Design review of an antibody Fv against the BMX PH domain

The target is the PH domain of mouse cytoplasmic tyrosine-protein kinase BMX: KSILEELLLKKSQQKKKMSPNNYKERLFVLTKTSLSYYEYDKMKRGSRKGSIEIKKIRCVEKVNLEEQTPVERQYPFQIVYKDGLLYVYASNEESRCQWLKALQKEIR

The starting Fv has these heavy and light variable domains: VH: QVQLVQSGAEVKKPGASVKVSCKASGYTFTRDTAHWVRQAPGQGLEWMGRIIVDFDIIKYAPRLQDRVTMTRDTSTSTVYMELSSLRSEDTAVYYCARKGPKKKMYWGQGTTVTVSS VL: DVVMTQSPLSLPVTLGQPASISCKSSQSLLKGRISGTVNWFQQRPGQSPRRLIYEISKRASGVPDRFSGSGSGTDFTLKISRVEAEDVGVYYCMQEIFGISTFGQGTRLEIK

Structure prediction before any mutation:
Amino acid sequence: KSILEELLLKKSQQKKKMSPNNYKERLFVLTKTSLSYYEYDKMKRGSRKGSIEIKKIRCVEKVNLEEQTPVERQYPFQIVYKDGLLYVYASNEESRCQWLKALQKEIR
Amino acid sequence: QVQLVQSGAEVKKPGASVKVSCKASGYTFTRDTAHWVRQAPGQGLEWMGRIIVDFDIIKYAPRLQDRVTMTRDTSTSTVYMELSSLRSEDTAVYYCARKGPKKKMYWGQGTTVTVSS
Amino acid sequence: DVVMTQSPLSLPVTLGQPASISCKSSQSLLKGRISGTVNWFQQRPGQSPRRLIYEISKRASGVPDRFSGSGSGTDFTLKISRVEAEDVGVYYCMQEIFGISTFGQGTRLEIK
């Protein structure tokens, strides 16, 4: 019952000093109740790495490009929720707009 | 002038491994994605996998994932593809292709790998 | 695995006439559910491939405007409005879904 599914680049949360591998590729799945992201390997969904209840999302919005993002992932947006911030990178402008529209619709 | 230069032709026996290199010159690729594509004689293109170079984020074609390894050396702007347990059906021209800024895609000249007994 | 099926496999065309190449995917890019894309490539005799179309319909840099791409769902099309002698070669579609890419089997375009 997913509304939208896509392999997106996510900024990983800092555990120690900054390192060159701050980004992870995750399968993002939006439903009416949650936004979840999973490992995706060998053509299948792996373990769930996180989940945010839609009701806890405060806003979603485009953000400025970061110079250190991969060339194909220069379309970032952020998801502000009760317990934090999620920084996500789409592969093109159409994908970013699609995610923003879908998320904004579900958080109303 | 941007160029992708691949390593030279190789002749291998079945069961061996081959490692093909692809070096960028004339432009410093940062944050690029590199793809490997092969073409058996008289046949079409087969996608083998891709690497997001600076972050070592890799996807392999499912049919090849047990035999292919992609690596890179960012200090020399070089990416590598290694294929193990070679079979005669692996005889092909191996291409690298790298996507740089503004969605520009550059291709290497191809590396012929021949697997024969 | 995704399968991309091209038709025709051989396409003889008279100079100056239009050409159309179809590519069908075994997996649908459903509106609003699964995100992915389709690229088109040209390989001239004896050369490395080059990208003509990315993101279904966007022309790559330096590609003449006589080339156009379209499609959605499972059905994608490359059109050449007026075939020129330099267009001889093999054309491939490629679908990318969840980071995995798959080429069609190719369409050889020849001048008759």
């Amino acid at each position: 019952k997913s509304i939208l599914e896509e392999l997106l680049l996510k900024k990983s949360q800092q555990k120690k000093k900054m390192s060159p591998n701050n980004y992870k590729e995750r399968l993002f799945v939006l439903t009416k109740t949650s936004l979840s992201y999973y490992e995706y390997d060998k053509m299948k969904r792996g373990s769930r790495k996180g989940s945010i209840e839609i009701k806890k999302i405060r806003c979603v919005e485009k953000v400025n490009l970061e110079e250190q993002t991969p060339v194909e992932r220069q379309y970032p947006f952020q998801i502000v929720y009760k317990d934090g911030l999620l920084y996500v990178y789409a592969s093109n402008e159409e994908s970013r707009c699609q995610w923003l529209k879908a998320l904004q619709k579900e958080i109303r | 002038q941007v160029q992708l230069v691949q390593s030279g032709a190789e002749v291998k026996k079945p069961g061996a491994s081959v490692k093909v290199s692809c070096k960028a010159s004339g432009y410093t690729f940062t944050r690029d994605t590199a793809h490997w594509v092969r073409q058996a004689p008289g046949q079409g293109l087969e996608w083998m996998g891709r690497i997001i170079v600076d972050f070592d984020i890799i996807k392999y074609a499912p049919r090849l994932q047990d035999r292919v390894t992609m690596t890179r050396d960012t200090s020399t702007s070089t990416v590598y593809m290694e294929l193990s347990s070679l079979r005669s059906e692996d005889t092909a021209v191996y291409y690298c292709a790298r996507k740089g800024p503004k969605k520009k895609m550059y291709w290497g000249q191809g590396t012929t790998v021949t697997v024969s007994s | 695995d995704v399968v991309m099926t091209q038709s025709p496999l051989s396409l003889p065309v008279t100079l100056g006439q239009p050409a159309s190449i179809s590519c069908k995917s075994s997996q649908s890019l459903l509106k609003g559910r699964i995100s992915g894309t389709v690229n088109w490539f040209q390989q001239r005799p004896g050369q490395s491939p080059r990208r003509l179309i990315y993101e279904i319909s966007k022309r790559a840099s330096g590609v003449p405007d006589r080339f156009s791409g379209s499609g959605s769902g499972t059905d994608f099309t490359l059109k050449i409005s007026r075939v020129e002698a330099e267009d001889v070669g093999v054309y491939y579609c490629m679908q990318e879904i969840f980071g995995i890419s798959t080429f069609g089997q190719g369409t050889r375009l020849e001048i008759k």

Numbering runs sequentially along each chain and follows no antibody scheme. Every structure and outcome here is computed, with nothing measured in the laboratory.

The site is rich in glutamates. The heavy chain covers the target loop around Pro70 and Glu72, along with target strand residues Tyr23 and Glu25. The light chain runs beside the target strand carrying Glu5 and Glu6, rests against target Leu27 and Tyr40, and reaches target Glu94 on a helix. Each round tests a swap against the current lead, which at first is the starting design.

Round 1 puts histidine in place of light Arg33, a CDR-L1 residue whose backbone hydrogen-bonds to that of target Glu5. Predicted binding is weaker. Histidine rests against Glu5 without that bond, and light Ser35 loses its own backbone bond to Glu5. Heavy Ile57 gains contact with target Tyr23, but light Phe98 parts from target Glu5 and heavy Pro62 from target Met43. The ring probably disturbs how the loop lines up with the strand.

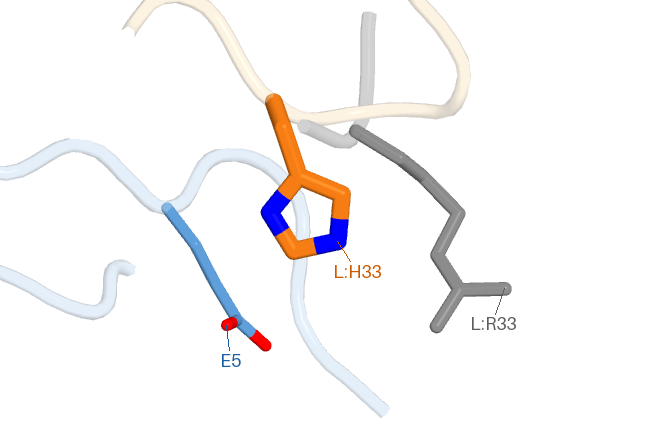
Histidine (orange) in place of light Arg33 (gray) beside target Glu5 (blue), with the old binder laid onto the new pose. Dashes in these pictures mark polar contacts in a single prediction; some don't hold up in repeat predictions, and the text doesn't count them.

Round 2 tries serine in place of light Phe98, which extends from CDR-L3 to target Glu5, Leu27 and Tyr40. Predicted binding is much weaker, and the complex cannot be modelled reliably. Serine is probably too short to reach the surface of Leu27 and Tyr40.

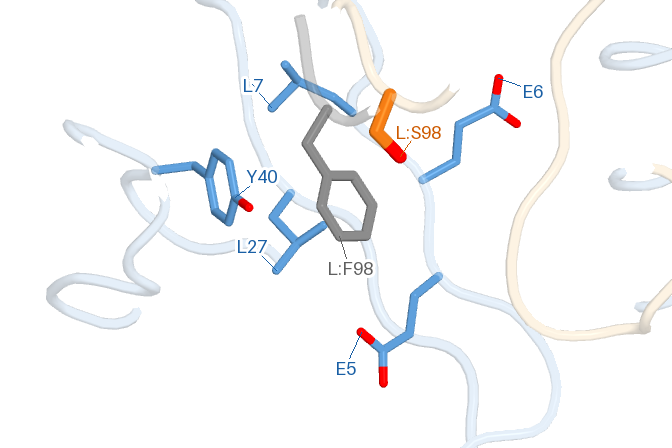
Serine in place of light Phe98, with target Glu5, Glu6, Leu7, Leu27 and Tyr40.

In round 3, asparagine stands in place of light Ser35. This CDR-L1 serine pairs its backbone with target Glu5, and both touches and hydrogen-bonds to target Glu6. Predicted binding is about the same, so the serine stays. Asparagine keeps the Glu6 contacts without the backbone bond, which suggests that another small polar group has little to add here.

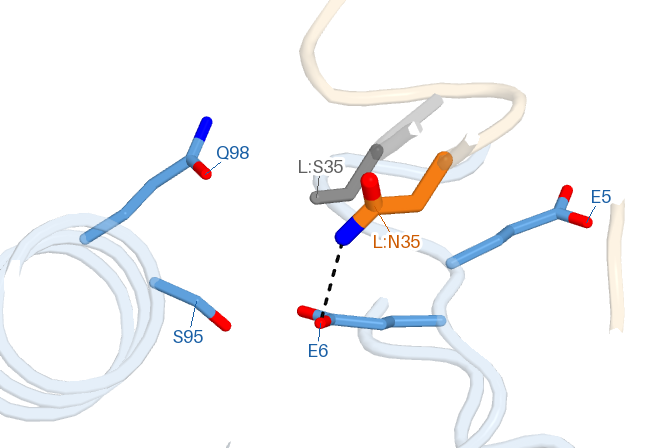
Asparagine in place of light Ser35, with target Glu5, Glu6, Ser95 and Gln98.

Round 4 returns to the ring lying against target Glu5, Leu27 and Tyr40, with lysine in place of light Phe98. The swap leaves predicted binding essentially unchanged and is not carried forward. Lysine still lies against Leu27 and Tyr40 and forms a salt bridge with Glu5, while light Ser35 trades its backbone bond to Glu5 for a hydrogen bond to target Gln98. The long hydrocarbon stem of lysine seems able to stand in for the ring, so reach may matter more here than aromaticity.

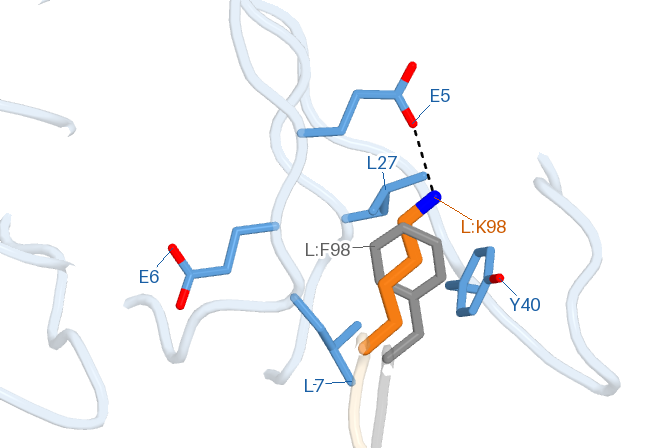
Lysine in place of light Phe98, with target Glu5, Glu6, Leu7, Leu27 and Tyr40.

Round 5 sets histidine in place of heavy Thr33, a CDR-H1 residue that touches and hydrogen-bonds to target Glu72. The result is far weaker predicted binding, with no dependable placement of the Fv. Histidine can also form hydrogen bonds, but its ring may be too large for the space beside Glu72.

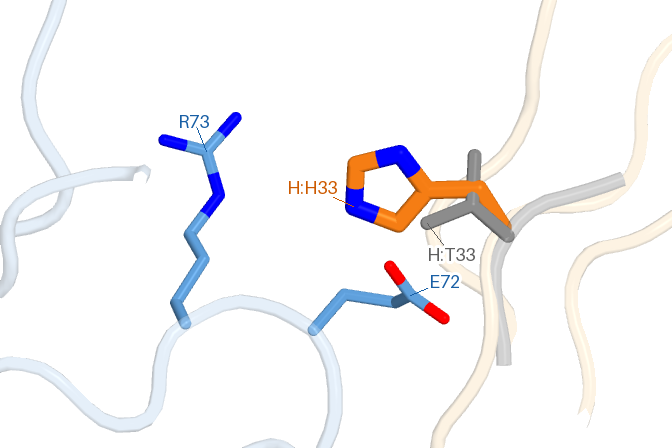
Histidine in place of heavy Thr33, with target Glu72 and Arg73.

The swap in round 6 is asparagine in place of light Lys58, which forms a salt bridge from CDR-L2 to target Glu94. Predicted binding weakens. Asparagine finds no lasting partner on the target, and the backbone bond between light Ser35 and target Glu5 also disappears. A shorter, neutral side chain presumably lacks both the reach and the charge to hold Glu94.

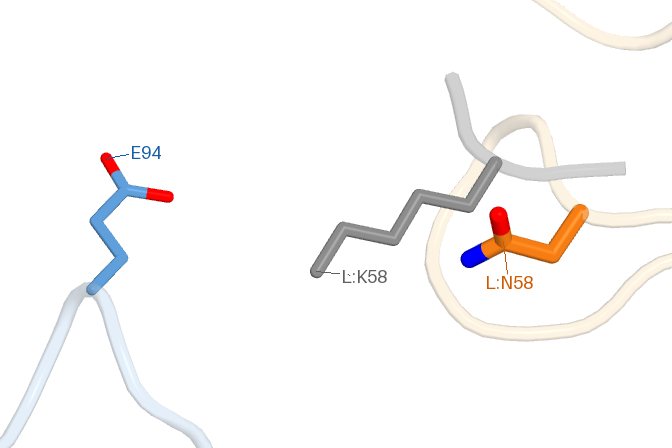
Asparagine in place of light Lys58, with target Glu94.

Round 7 tests threonine in place of heavy Ile57, a CDR-H2 residue resting against target Glu25. Predicted binding comes out much weaker, and the model settles on no clear arrangement. Threonine keeps the branched shape but is smaller and more polar, so the lost hydrocarbon may be what supports the fit around Glu25.

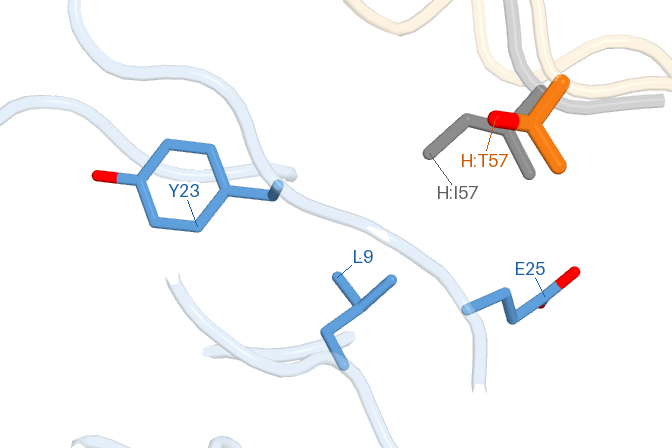
Threonine in place of heavy Ile57, with target Leu9, Tyr23 and Glu25.

Round 8 puts tryptophan in place of light Arg33, the backbone partner of target Glu5. This makes predicted binding far weaker and leaves the structure too uncertain to read contacts from. As with histidine, a rigid ring may fit poorly beside the strand, and losing a positive charge near an acidic surface could add to the cost.

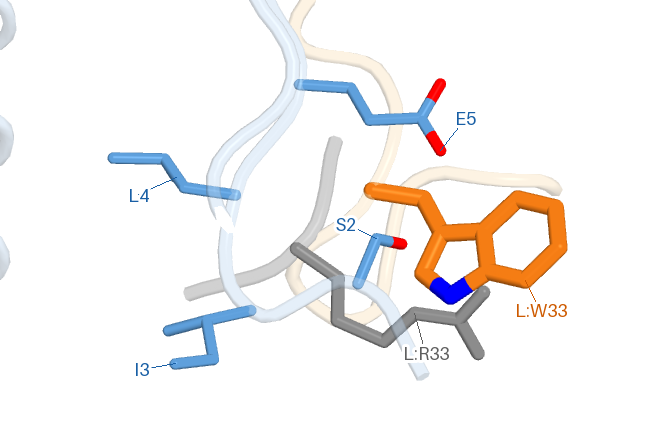
Tryptophan in place of light Arg33, with target Ser2, Ile3, Leu4 and Glu5.

In round 9, methionine goes in place of heavy Asp32, a CDR-H1 residue with no consistent target contact. Predicted binding is much weaker, and no trustworthy complex emerges. Direct contacts do not explain this. The aspartate may help shape the loop that presents heavy Arg31 and Thr33 to the target.

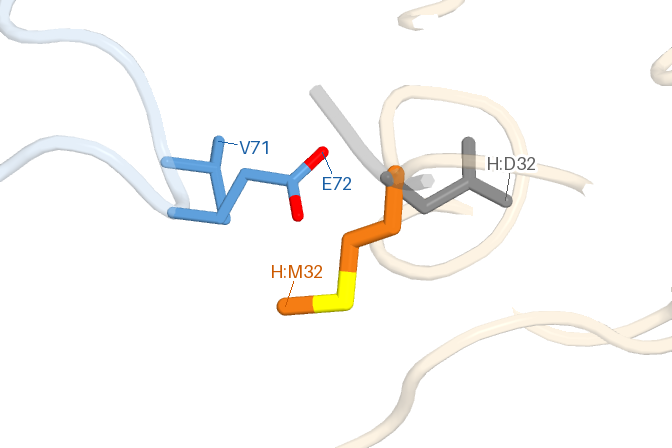
Methionine in place of heavy Asp32, with target Val71 and Glu72.

Round 10 tries phenylalanine in place of light Lys58, the salt-bridge partner of target Glu94. Weaker predicted binding follows. The ring makes no stable target contact, and light Ser35 again loses its backbone bond to target Glu5. Since a small polar residue and a large nonpolar one fare alike, the missing positive charge is the likely common cause.

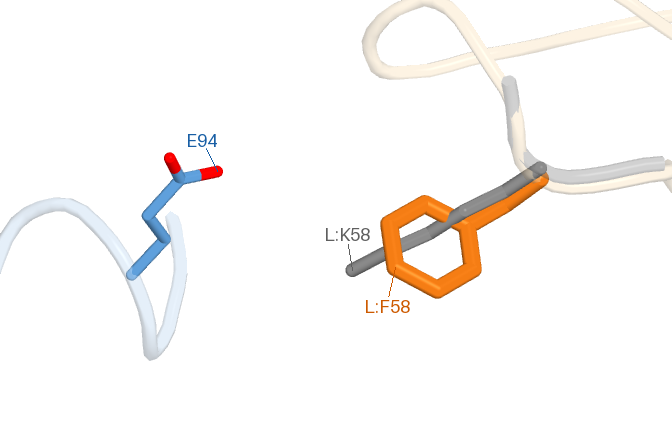
Phenylalanine in place of light Lys58, with target Glu94.

Round 11 reverses a charge, with glutamate in place of heavy Arg50. This CDR-H2 arginine forms a salt bridge with target Glu25 but also sits near the positive target Arg73. Predicted binding is far weaker, with no reliable bound structure. Any relief near Arg73 is probably outweighed by turning the attraction to Glu25 into repulsion.

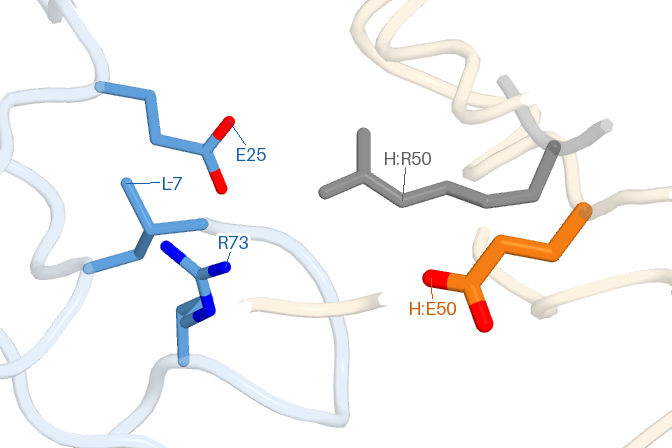
Glutamate in place of heavy Arg50, with target Leu7, Glu25 and Arg73.

Round 12 sets isoleucine in place of light Ser35, which hydrogen-bonds to target Glu6 and to the backbone of target Glu5. Predicted binding is much stronger, and this variant becomes the current lead. Isoleucine gives up the Glu6 hydrogen bond but keeps the backbone pairing and nestles against target Leu4 and Glu6, while light Phe98 gains contact with target Leu7. Nonpolar packing seems to be worth more here than the hydrogen bond that serine or asparagine offers.

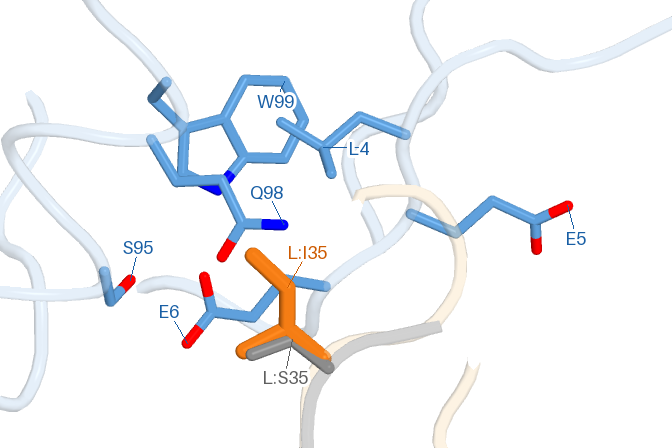
Isoleucine in place of light Ser35, with target Leu4, Glu5, Glu6, Ser95, Gln98 and Trp99.

Round 13 puts valine in place of light Leu29, a CDR-L1 residue without a lasting target contact. Predicted binding is stronger, and the valine joins light Ile35 in the current lead. It makes no stable target contact either, so the contacts leave the gain unexplained. A smaller side chain might let the loop settle more favorably.

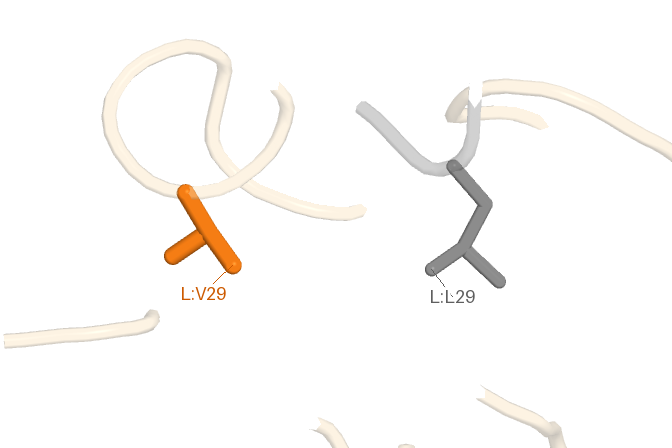
Valine in place of light Leu29, with the old binder laid onto the new pose and no target residue near enough to draw.

Round 14 tests isoleucine in place of heavy Lys99, a CDR-H3 residue that lies against target Glu72 and forms a salt bridge with it. Predicted binding strengthens, and the swap is carried forward. Isoleucine keeps the packing against Glu72 without the salt bridge. Burying a charge costs favorable interactions with water, and this salt bridge may not repay that cost.

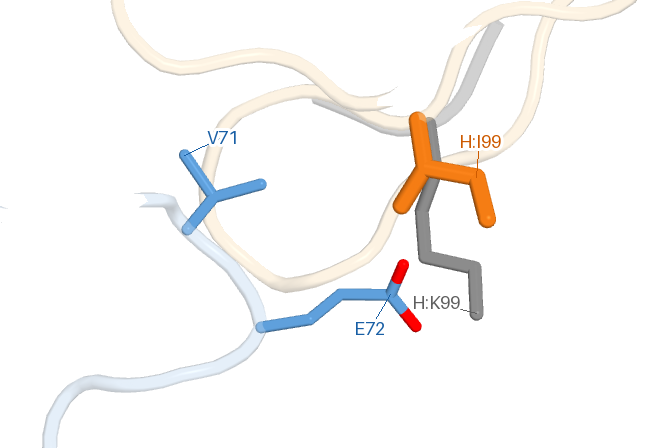
Isoleucine in place of heavy Lys99, with target Val71 and Glu72.

In round 15, glutamate stands in place of heavy His35, a CDR-H1 residue that does not consistently touch the target. Predicted binding is much weaker, so the histidine stays. The glutamate also finds no steady target partner. Light Glu96 gains a salt bridge with target Arg73, but heavy Arg31 loses its packing against target Thr69 and Pro70 and its backbone bond to target Val71. The added charge may shift CDR-H1 away from that target loop.

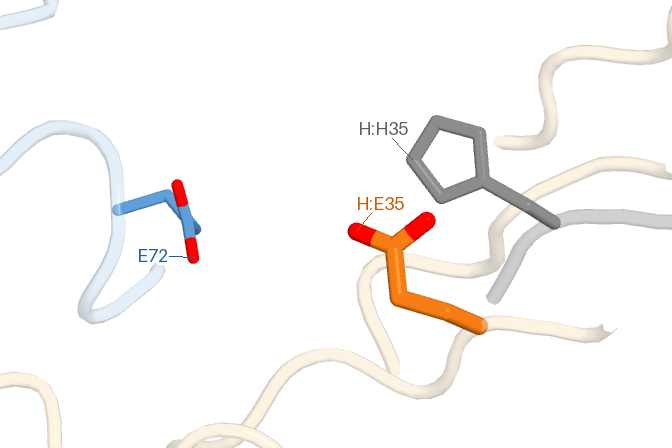
Glutamate in place of heavy His35, with target Glu72.

The best design overall is the lead from round 14, with isoleucine in place of light Ser35, valine in place of light Leu29 and isoleucine in place of heavy Lys99. Its predicted binding is much stronger than that of the starting design, and its interface is modelled with confidence.

Its sequence is: VH: QVQLVQSGAEVKKPGASVKVSCKASGYTFTRDTAHWVRQAPGQGLEWMGRIIVDFDIIKYAPRLQDRVTMTRDTSTSTVYMELSSLRSEDTAVYYCARIGPKKKMYWGQGTTVTVSS VL: DVVMTQSPLSLPVTLGQPASISCKSSQSVLKGRIIGTVNWFQQRPGQSPRRLIYEISKRASGVPDRFSGSGSGTDFTLKISRVEAEDVGVYYCMQEIFGISTFGQGTRLEIK

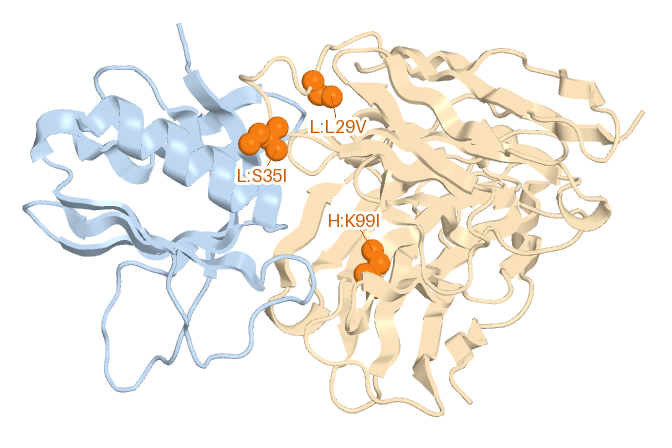
The whole final complex, with the target pale blue, the binder pale orange and the side chains that differ from the start as orange spheres.

On the light chain, the predictions favor backbone pairing with target Glu5, supported by nonpolar packing. Light position 35 does best with isoleucine, which in the final model touches target Leu4, Glu6, Gln98 and Trp99. Light 33 prefers arginine to either ring tried, and light 29 prefers valine to leucine. Light 98 needs a side chain long enough to reach target Leu27 and Tyr40, whether phenylalanine or lysine, and light 58 favors a positive charge facing target Glu94.

On the heavy chain, the predictions favor Arg50 and the nonpolar Ile57 at target Glu25, and the small hydrogen-bonding Thr33 and the nonpolar Ile99 at target Glu72, so an acidic site does not call for a positive partner at every position. They argue against reversing the charge at heavy 50, putting a ring at heavy 33, or using small polar residues at heavy 57 and light 98. They also favor keeping heavy Asp32 and His35, where the swaps tried sharply weaken predicted binding even though neither residue holds the target directly.